Tuning a nanobody against RecQ-mediated genome instability protein 2

The chemical problem on RecQ-mediated genome instability protein 2 is to cover a mixed surface. Its strands expose greasy valine and methionine beside polar glutamine and lysine, while the neighbouring loops offer prolines, glycines and an arginine. A binder has to bury the oily parts without stranding polar groups.

Target sequence: MASDSPSAGSCRVRGPSPAVRIPTAPPLKLLAEQLRRCAVGGPGAWRLAREPAGRAPLELAVVWMQGRVLEAAEKGSWARLRDPSGVFTVQGLERVPQGKPCLAPGKYVMIMGVIQTCNPEPCLQAVKMTDLSENPIHESMWELEVEDLHRNIP

Starting nanobody (VHH): QVQLQESGGGLVQPGGSLRLSCTASESISNLIEVGWYRQISGKERELVARIFMNSEGGDYSDSVKGRFTITRDNTKNTVYLQMNSLKRGDTAVYYCNALKIKDERYPRIWGQGTQVTVSS

Modelled complex:
Amino acid sequence: MASDSPSAGSCRVRGPSPAVRIPTAPPLKLLAEQLRRCAVGGPGAWRLAREPAGRAPLELAVVWMQGRVLEAAEKGSWARLRDPSGVFTVQGLERVPQGKPCLAPGKYVMIMGVIQTCNPEPCLQAVKMTDLSENPIHESMWELEVEDLHRNIP
Amino acid sequence: QVQLQESGGGLVQPGGSLRLSCTASESISNLIEVGWYRQISGKERELVARIFMNSEGGDYSDSVKGRFTITRDNTKNTVYLQMNSLKRGDTAVYYCNALKIKDERYPRIWGQGTQVTVSS
Repeated sequence: MASDSPSAGSCRVRGPSPAVRIPTAPPLKLLAEQLRRCAVGGPGAWRLAREPAGRAPLELAVVWMQGRVLEAAEKGSWARLRDPSGVFTVQGLERVPQGKPCLAPGKYVMIMGVIQTCNPEPCLQAVKMTDLSENPIHESMWELEVEDLHRNIP
Repeated sequence: QVQLQESGGGLVQPGGSLRLSCTASESISNLIEVGWYRQISGKERELVARIFMNSEGGDYSDSVKGRFTITRDNTKNTVYLQMNSLKRGDTAVYYCNALKIKDERYPRIWGQGTQVTVSS
């Protein structure tokens, strides 16, 4: 019964799986590739499948992500960021607190954002931005932090 | 707790226009996102249009781009959906929705919905 196409399976989130897990607070940490794999969820939300681990899908709307700035619009309307798993875009940075000082290529930042789109390249609307460049441990630990978080969500 | 009140739905002929209003019980500048979703009979709710309070433009579904316009009036705590060139396929219950920050929580709040019917 399994489909060879991961996202093209039997349409919606599969009915036989248990109820969708909706962790609405606090926002979950994600890597770019996880966000890219999300499908449309319930209204205003996206759904991250966890079928290989045998656990219910996650319902997501607001997330934390980190990344190194690859490029940014001069006025801060958008930036492209990279984490160890891929690239994502963030919009609306000009209006978040302390966002403008963070918007230089090479800076390492943390973003809280609302998911706008997930593919072909993930895109967030920024809610908060924090410059993490002063302590390089943040970047070196991020992938592990995300992986450990997800292993511990029941 | 934020409450949302929709108005402006009704019956209209194909090609006609309606303007929906969504008034919030608190300042919309304190919200992350306000938008309109719709539920076409037999389908799940889908995004129509939304605005983010920290952004200038709107985010529209492909099916309504060029026909619908979302705007806001912060002084009236109201978000509007101007729907032009309405088609029979736009018939649905339209819901206002807001996303709020509260104590590291991000609840979505829904209005009761307003019916829009496009028929000859």

All structures and changes in binding here are computed, not measured. Numbering runs sequentially along each chain, with no antibody scheme. Mutations are always in the binder, and each round builds on the current lead, the best design so far.

1. Leu99 to Val shortens a CDR3 side chain resting on target Val62 and Val114. This mutation yields a far looser predicted binder, with no reliable pose. Valine probably lacks the reach to cover that hydrophobic patch.

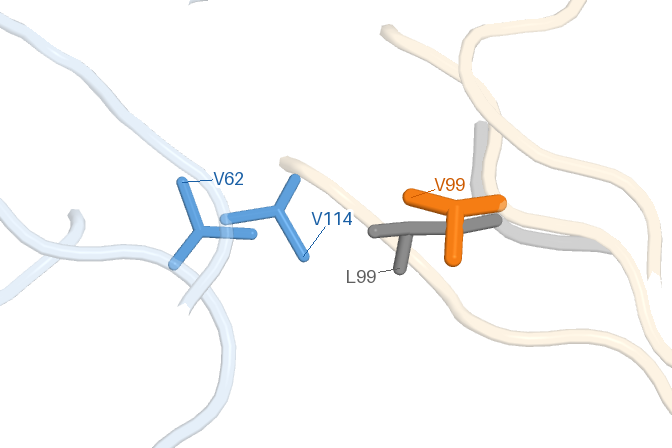
Leu99 to Val by target Val62 and Val114, with the old side chain gray, the new one orange and target residues blue. These views use one predicted model apiece and draw its polar contacts as dashes; the text counts only contacts that most of the models share.

2. Phe52 to Ile changes a CDR2 ring lying against target Val114, Gln116 and Gln125, while Leu99 to Phe enlarges the contact with target Val62 and Val114. Carrying both, the binder is severely impaired in predicted binding and has no dependable placement. Both replacements are hydrophobic, so shape may matter, though either could be responsible.

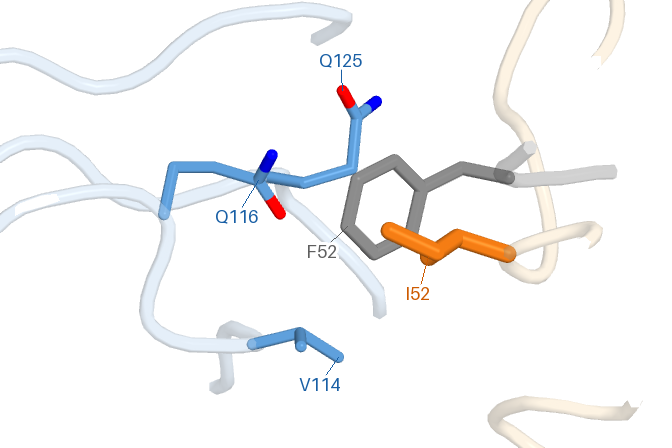
Phe52 to Ile, with target Val114, Gln116 and Gln125.

3. Next come Phe52 to His, Asn54 to Ser and Asp59 to Lys, all in CDR2. Besides the ring's packing, this involves Asn54, which touches target Arg95 and hydrogen-bonds to Gln125 and the Ala126 backbone, and Asp59, which grazes target Gln116. The computed verdict is a much weaker binder, without a trustworthy pose. A more polar ring or serine's shorter reach could explain it.

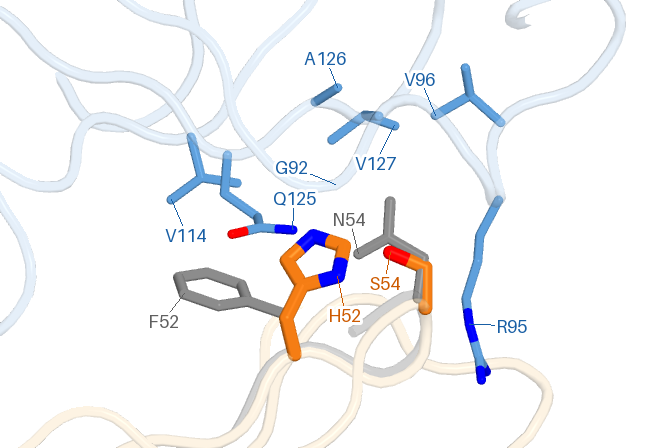
Asn54 to Ser and Phe52 to His, near target Arg95, Val114, Gln125 and Ala126.

4. Ser55 to Ile, Leu99 to Glu and Tyr106 to Phe arrive together. Ser55 skims target Arg95 and Gln125, Leu99 covers the valine patch, and Tyr106 contacts target Pro27, Val62 and Met112. Predicted affinity falls steeply, and no clear pose emerges. Burying a carboxylate against valines is a plausible cause, but is not tested alone.

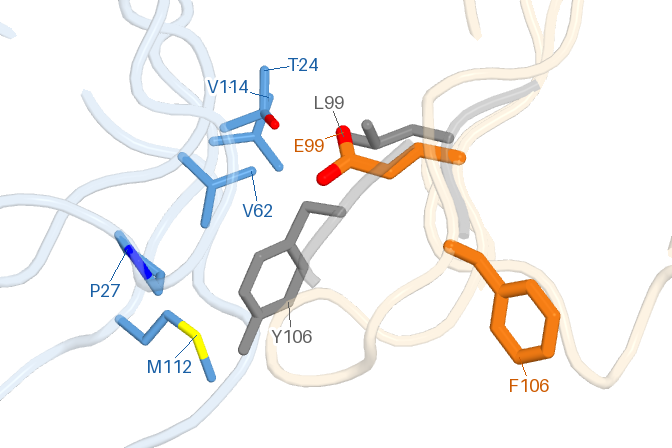
Tyr106 to Phe and Leu99 to Glu, near target Pro27, Val62, Met112 and Val114.

5. Asp59 to Met and Arg105 to Tyr alter residues that only brush the target, at Gln116 and at Thr24 and Ala25 respectively. This variant roughly matches the current lead in predicted binding and is not kept. Both new side chains pack against those same neighbours, so extra contact at the rim seems to buy little.

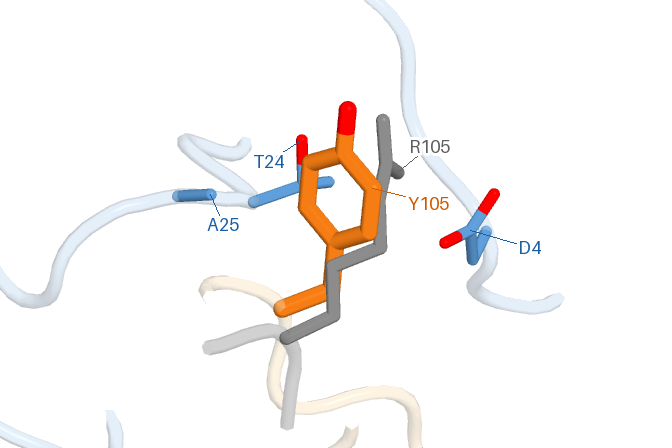
Arg105 to Tyr, with target Thr24 and Ala25.

6. Phe52 to Gln removes the ring from target Val114, Gln116 and Gln125. Arg108 to Asn shortens a CDR3 residue that lies against target Gly44 and hydrogen-bonds to its backbone. The pair yields a much looser predicted binder with no settled pose. Lost packing, lost reach or both may be responsible.

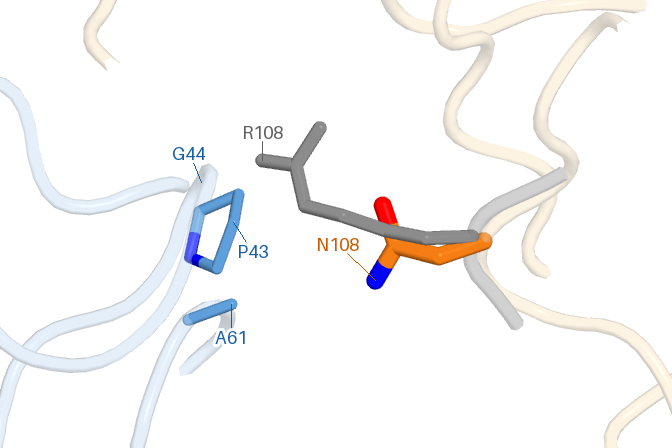
Arg108 to Asn, with target Pro43, Gly44 and Ala61.

7. Ile32 to Leu reshapes a CDR1 contact with target Val127, and Glu104 to Asp trims a CDR3 residue grazing target Ala25, Pro26 and Pro27. With these, the binder is improved in predicted binding and becomes the current lead. Leu32 reaches both Val114 and Val127, and Asp104 sits against Pro26. Binder Arg50 shifts its hydrogen bond from the target's Ile115 backbone to that of Gln116, while Asn54 releases Gln125. Fuller coverage of the valines may help, though the mutations cannot be separated.

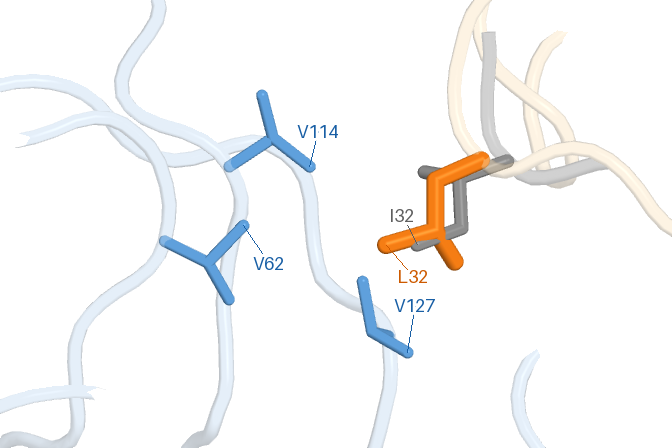
Ile32 to Leu, with target Val62, Val114 and Val127.

8. Ser55 to Arg, Lys100 to Arg and Asp104 to Glu all lengthen side chains. Ser55 sits just off target Arg95 and Gln125, Lys100 has no lasting partner, and Asp104 touches target Pro26. The predicted verdict is a badly impaired binder that cannot be placed reliably. Positive charge near Arg95 is one suspect.

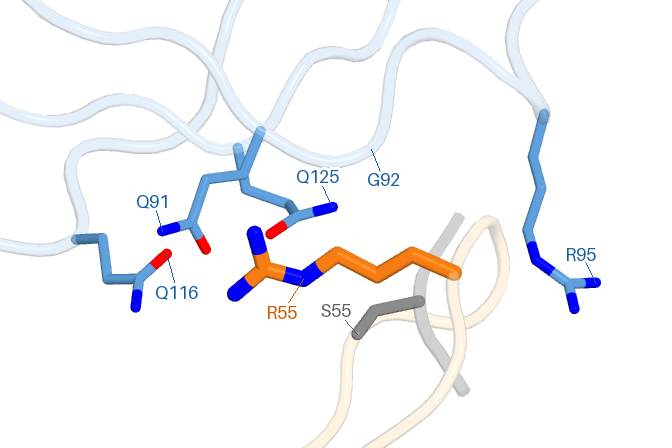
Ser55 to Arg, near target Arg95, Gln116 and Gln125.

9. Arg50 to Lys, Asn54 to Glu and Asp59 to Asn rework CDR2. Arg50 bonds to the target's Gln116 backbone, Asn54 touches target Arg95 and bonds to the Ala126 backbone, and Asp59 now rests on Gln116. Computed affinity drops sharply, leaving no credible pose. Backbone hydrogen bonds need precise geometry, which these replacements may not supply.

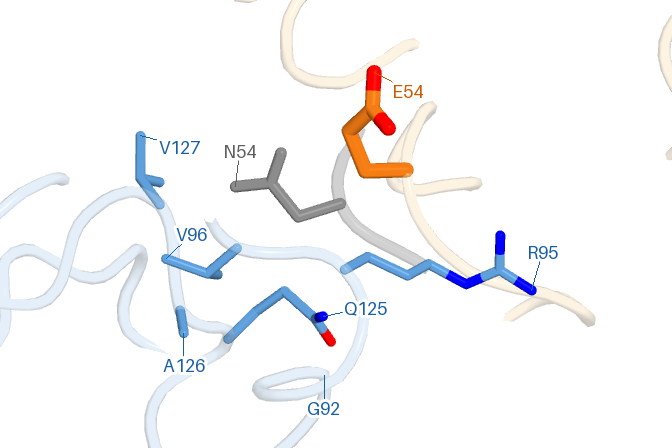
Asn54 to Glu, near target Arg95, Gln125 and Ala126.

10. Leu99 to Asn and Asp104 to Ser replace contacts with target Val114 and Pro26, respectively. The variant falls far short of the current lead in predicted binding, and its pose is uncertain. Every replacement tried at 99 accompanies a large loss, suggesting that leucine's shape and greasiness both count.

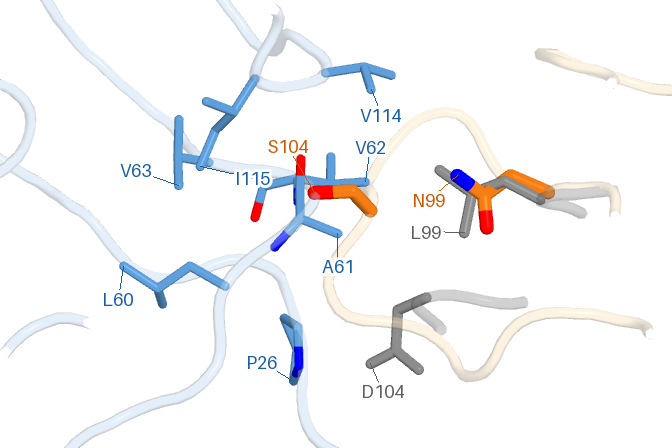
Asp104 to Ser and Leu99 to Asn, near target Pro26, Val62 and Val114.

11. Ser55 to Arg is now tried alone, at the edge of target Arg95 and Gln125. It yields a far looser predicted binder with no convincing pose. This mutation could therefore account for round 8 by itself, perhaps through crowding or charge repulsion.

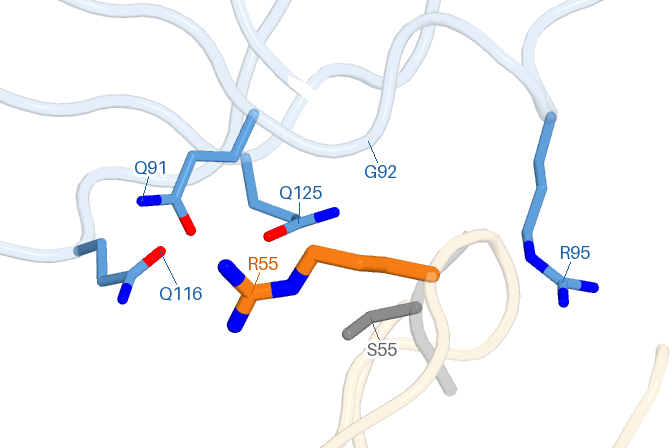
Ser55 to Arg, with target Arg95 and Gln125.

12. Leu32 to Val shrinks the contact with target Val114 and Val127, and Tyr106 to Ala strips the ring from target Pro27, Val62 and Met112. So modified, the binder is greatly impaired in predicted binding and lacks a firm pose. Both mutations probably leave hydrophobic surface uncovered.

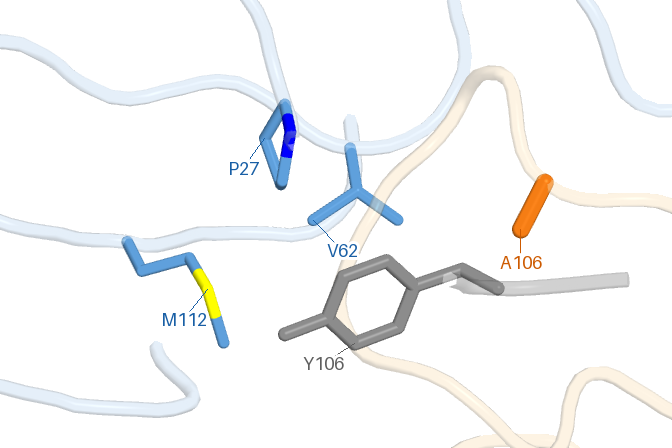
Tyr106 to Ala, with target Pro27, Val62 and Met112.

13. Pro107 to Ser changes a CDR3 residue with no steady hold on the target. The computed verdict is a greatly improved binder, which becomes the current lead. Ser107 meets target Thr24, binder Arg105 hydrogen-bonds to Thr24, Ile101 packs against target Met112, and Asp104 forms a salt bridge with target Lys128. Asp104 leaves Pro26, and Tyr106 leaves Met112. Removing proline's backbone constraint probably lets the whole loop settle into a better fit.

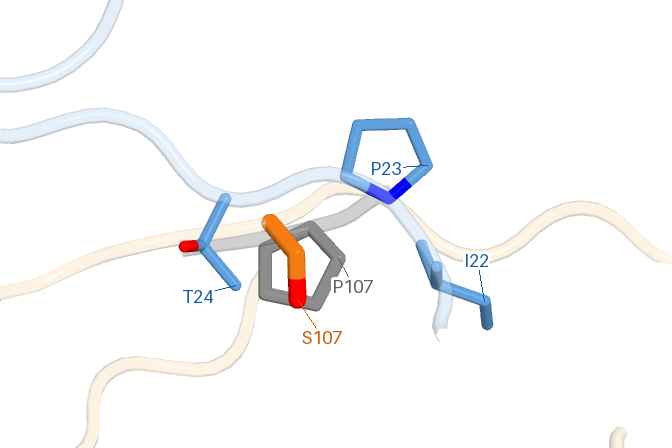
Pro107 to Ser, with target Ile22, Pro23 and Thr24.

14. Ser55 to Arg returns on this new background, where the serine still only grazes target Arg95 and Gln125. Predicted affinity falls, though less steeply than before. Arg55 packs against and hydrogen-bonds to Gln125, while binder Arg50 trades the target's Gln116 backbone for its side chain. The new bond apparently fails to repay that shift or the added charge near Arg95.

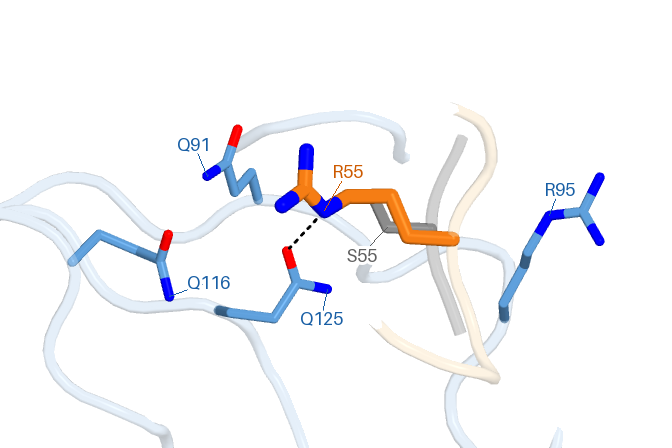
Ser55 to Arg, beside target Arg95, Gln116 and Gln125.

15. Arg108 to Phe replaces the residue bonded to the target's Gly44 backbone. This variant underperforms the current lead by a wide predicted margin. The ring packs against target Gly44 and Ala61 but cannot donate that hydrogen bond. Binder Leu32 also loses target Val114, and Arg50 loses the Gln116 backbone, suggesting that the disturbance spreads across the interface.

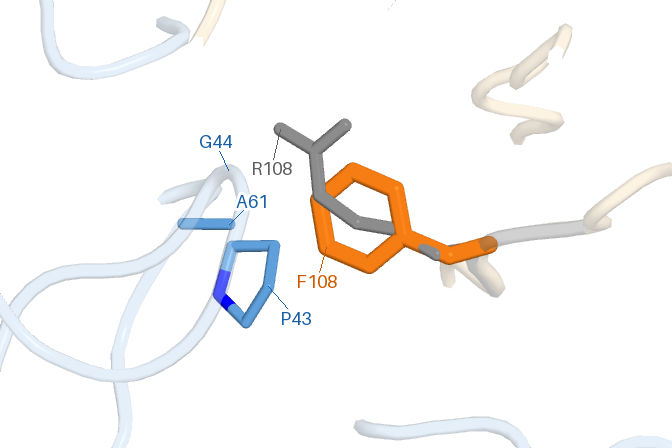
Arg108 to Phe, with target Pro43, Gly44 and Ala61.

16. Glu33 to Arg, at a CDR1 position just brushing target Val114, joins Ser55 to Arg beside target Gln125 and Arg108 to Phe at target Gly44. The trio yields a looser predicted binder. Arg33 bonds to the Gly44 backbone, Arg55 bonds to Gln125, and Phe108 covers target Gly44, Ala45 and Ala61. Binder Glu56 loses its salt bridge to target Arg95. The drop is smaller than with Phe108 alone, perhaps because Arg33 replaces the missing bond.

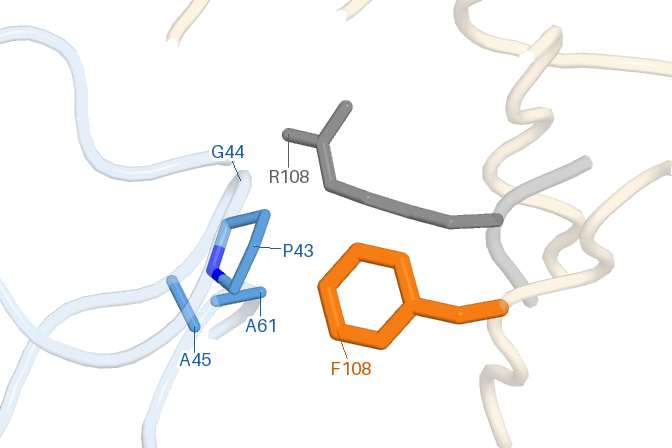
Arg108 to Phe, with target Pro43, Gly44, Ala45 and Ala61.

17. Glu33 to Arg, beside target Val114, now comes with Lys100 to Ser and Asp103 to Glu, at CDR3 positions without steady partners. Carrying these, the binder is improved in predicted binding and becomes the current lead. Arg33 packs against target Gly44 and bonds to its backbone, while binder Arg108 moves its bond to the Pro43 backbone. Binder Gln1 bonds to the target's Ile22 backbone, and Leu99 gains target Ala61. Ser100 and Glu103 remain unengaged, making Arg33 the likeliest contributor, though it is never isolated.

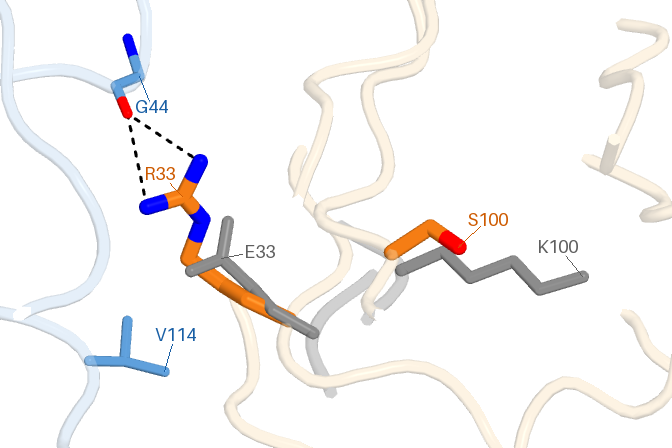
Glu33 to Arg and Lys100 to Ser, with target Gly44 and Val114.

18. Glu56 to Tyr replaces the salt-bridge partner of target Arg95. Tyr106 to Phe alters a residue now nestled against target Ala25, Pro26, Pro27, Ala61 and Val62, with hydrogen bonds to the Ala25 and Ala61 backbones. The predicted verdict is a much weaker binder with no reliable pose. Losing either the charge pair or the hydroxyl that presumably bonds to Ala61 could explain it.

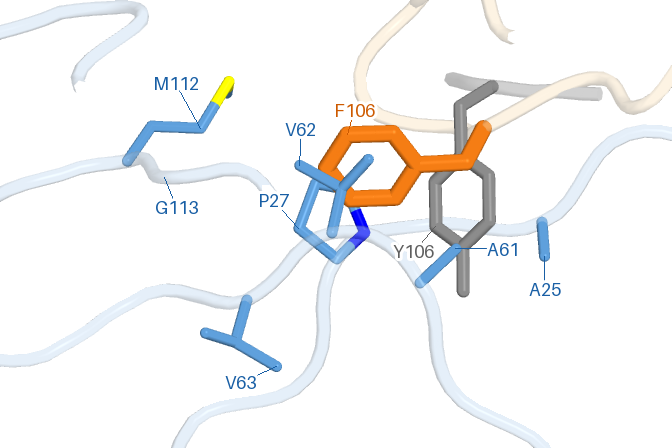
Tyr106 to Phe, near target Ala25, Pro27, Ala61 and Val62.

The best design overall comes from round 17 and carries Ile32 to Leu, Glu33 to Arg, Lys100 to Ser, Asp103 to Glu, Glu104 to Asp and Pro107 to Ser. It is predicted to bind far better than the starting nanobody, with a confidently modelled interface.

Final sequence: QVQLQESGGGLVQPGGSLRLSCTASESISNLLRVGWYRQISGKERELVARIFMNSEGGDYSDSVKGRFTITRDNTKNTVYLQMNSLKRGDTAVYYCNALSIKEDRYSRIWGQGTQVTVSS

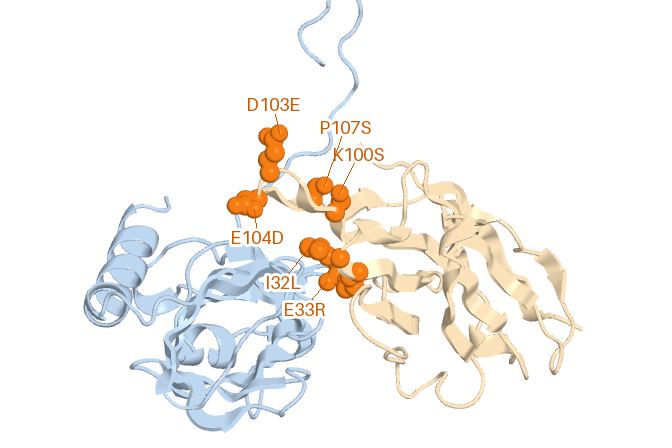
The final complex, with the target pale blue, the binder pale orange and side chains that differ from the start as orange spheres.

The predictions favor well-fitted hydrophobic cover for the target's strands: binder Leu32 and Leu99 over Val62, Val114 and Val127, Phe52 across Val114, Gln116 and Gln125, and Ile101 on Met112. In CDR3 they favor serine over proline at 107, with Arg105 and Tyr106 lying along the target's Thr24 to Pro27 stretch.

Around that core, the favored design supplies hydrogen-bond donors to exposed target backbone, with Arg33 and Arg108 at Gly44 and Pro43, Arg50 at Gln116 and Asn54 at Ala126. Its acidic Glu56 and Asp104 pair with target Arg95 and Lys128.

The clearest things to avoid, each predicted to hurt on its own, are valine at 99, arginine at 55 and phenylalanine at 108. Replacing Phe52 or Tyr106 also looks risky, although that evidence comes only from combined mutations.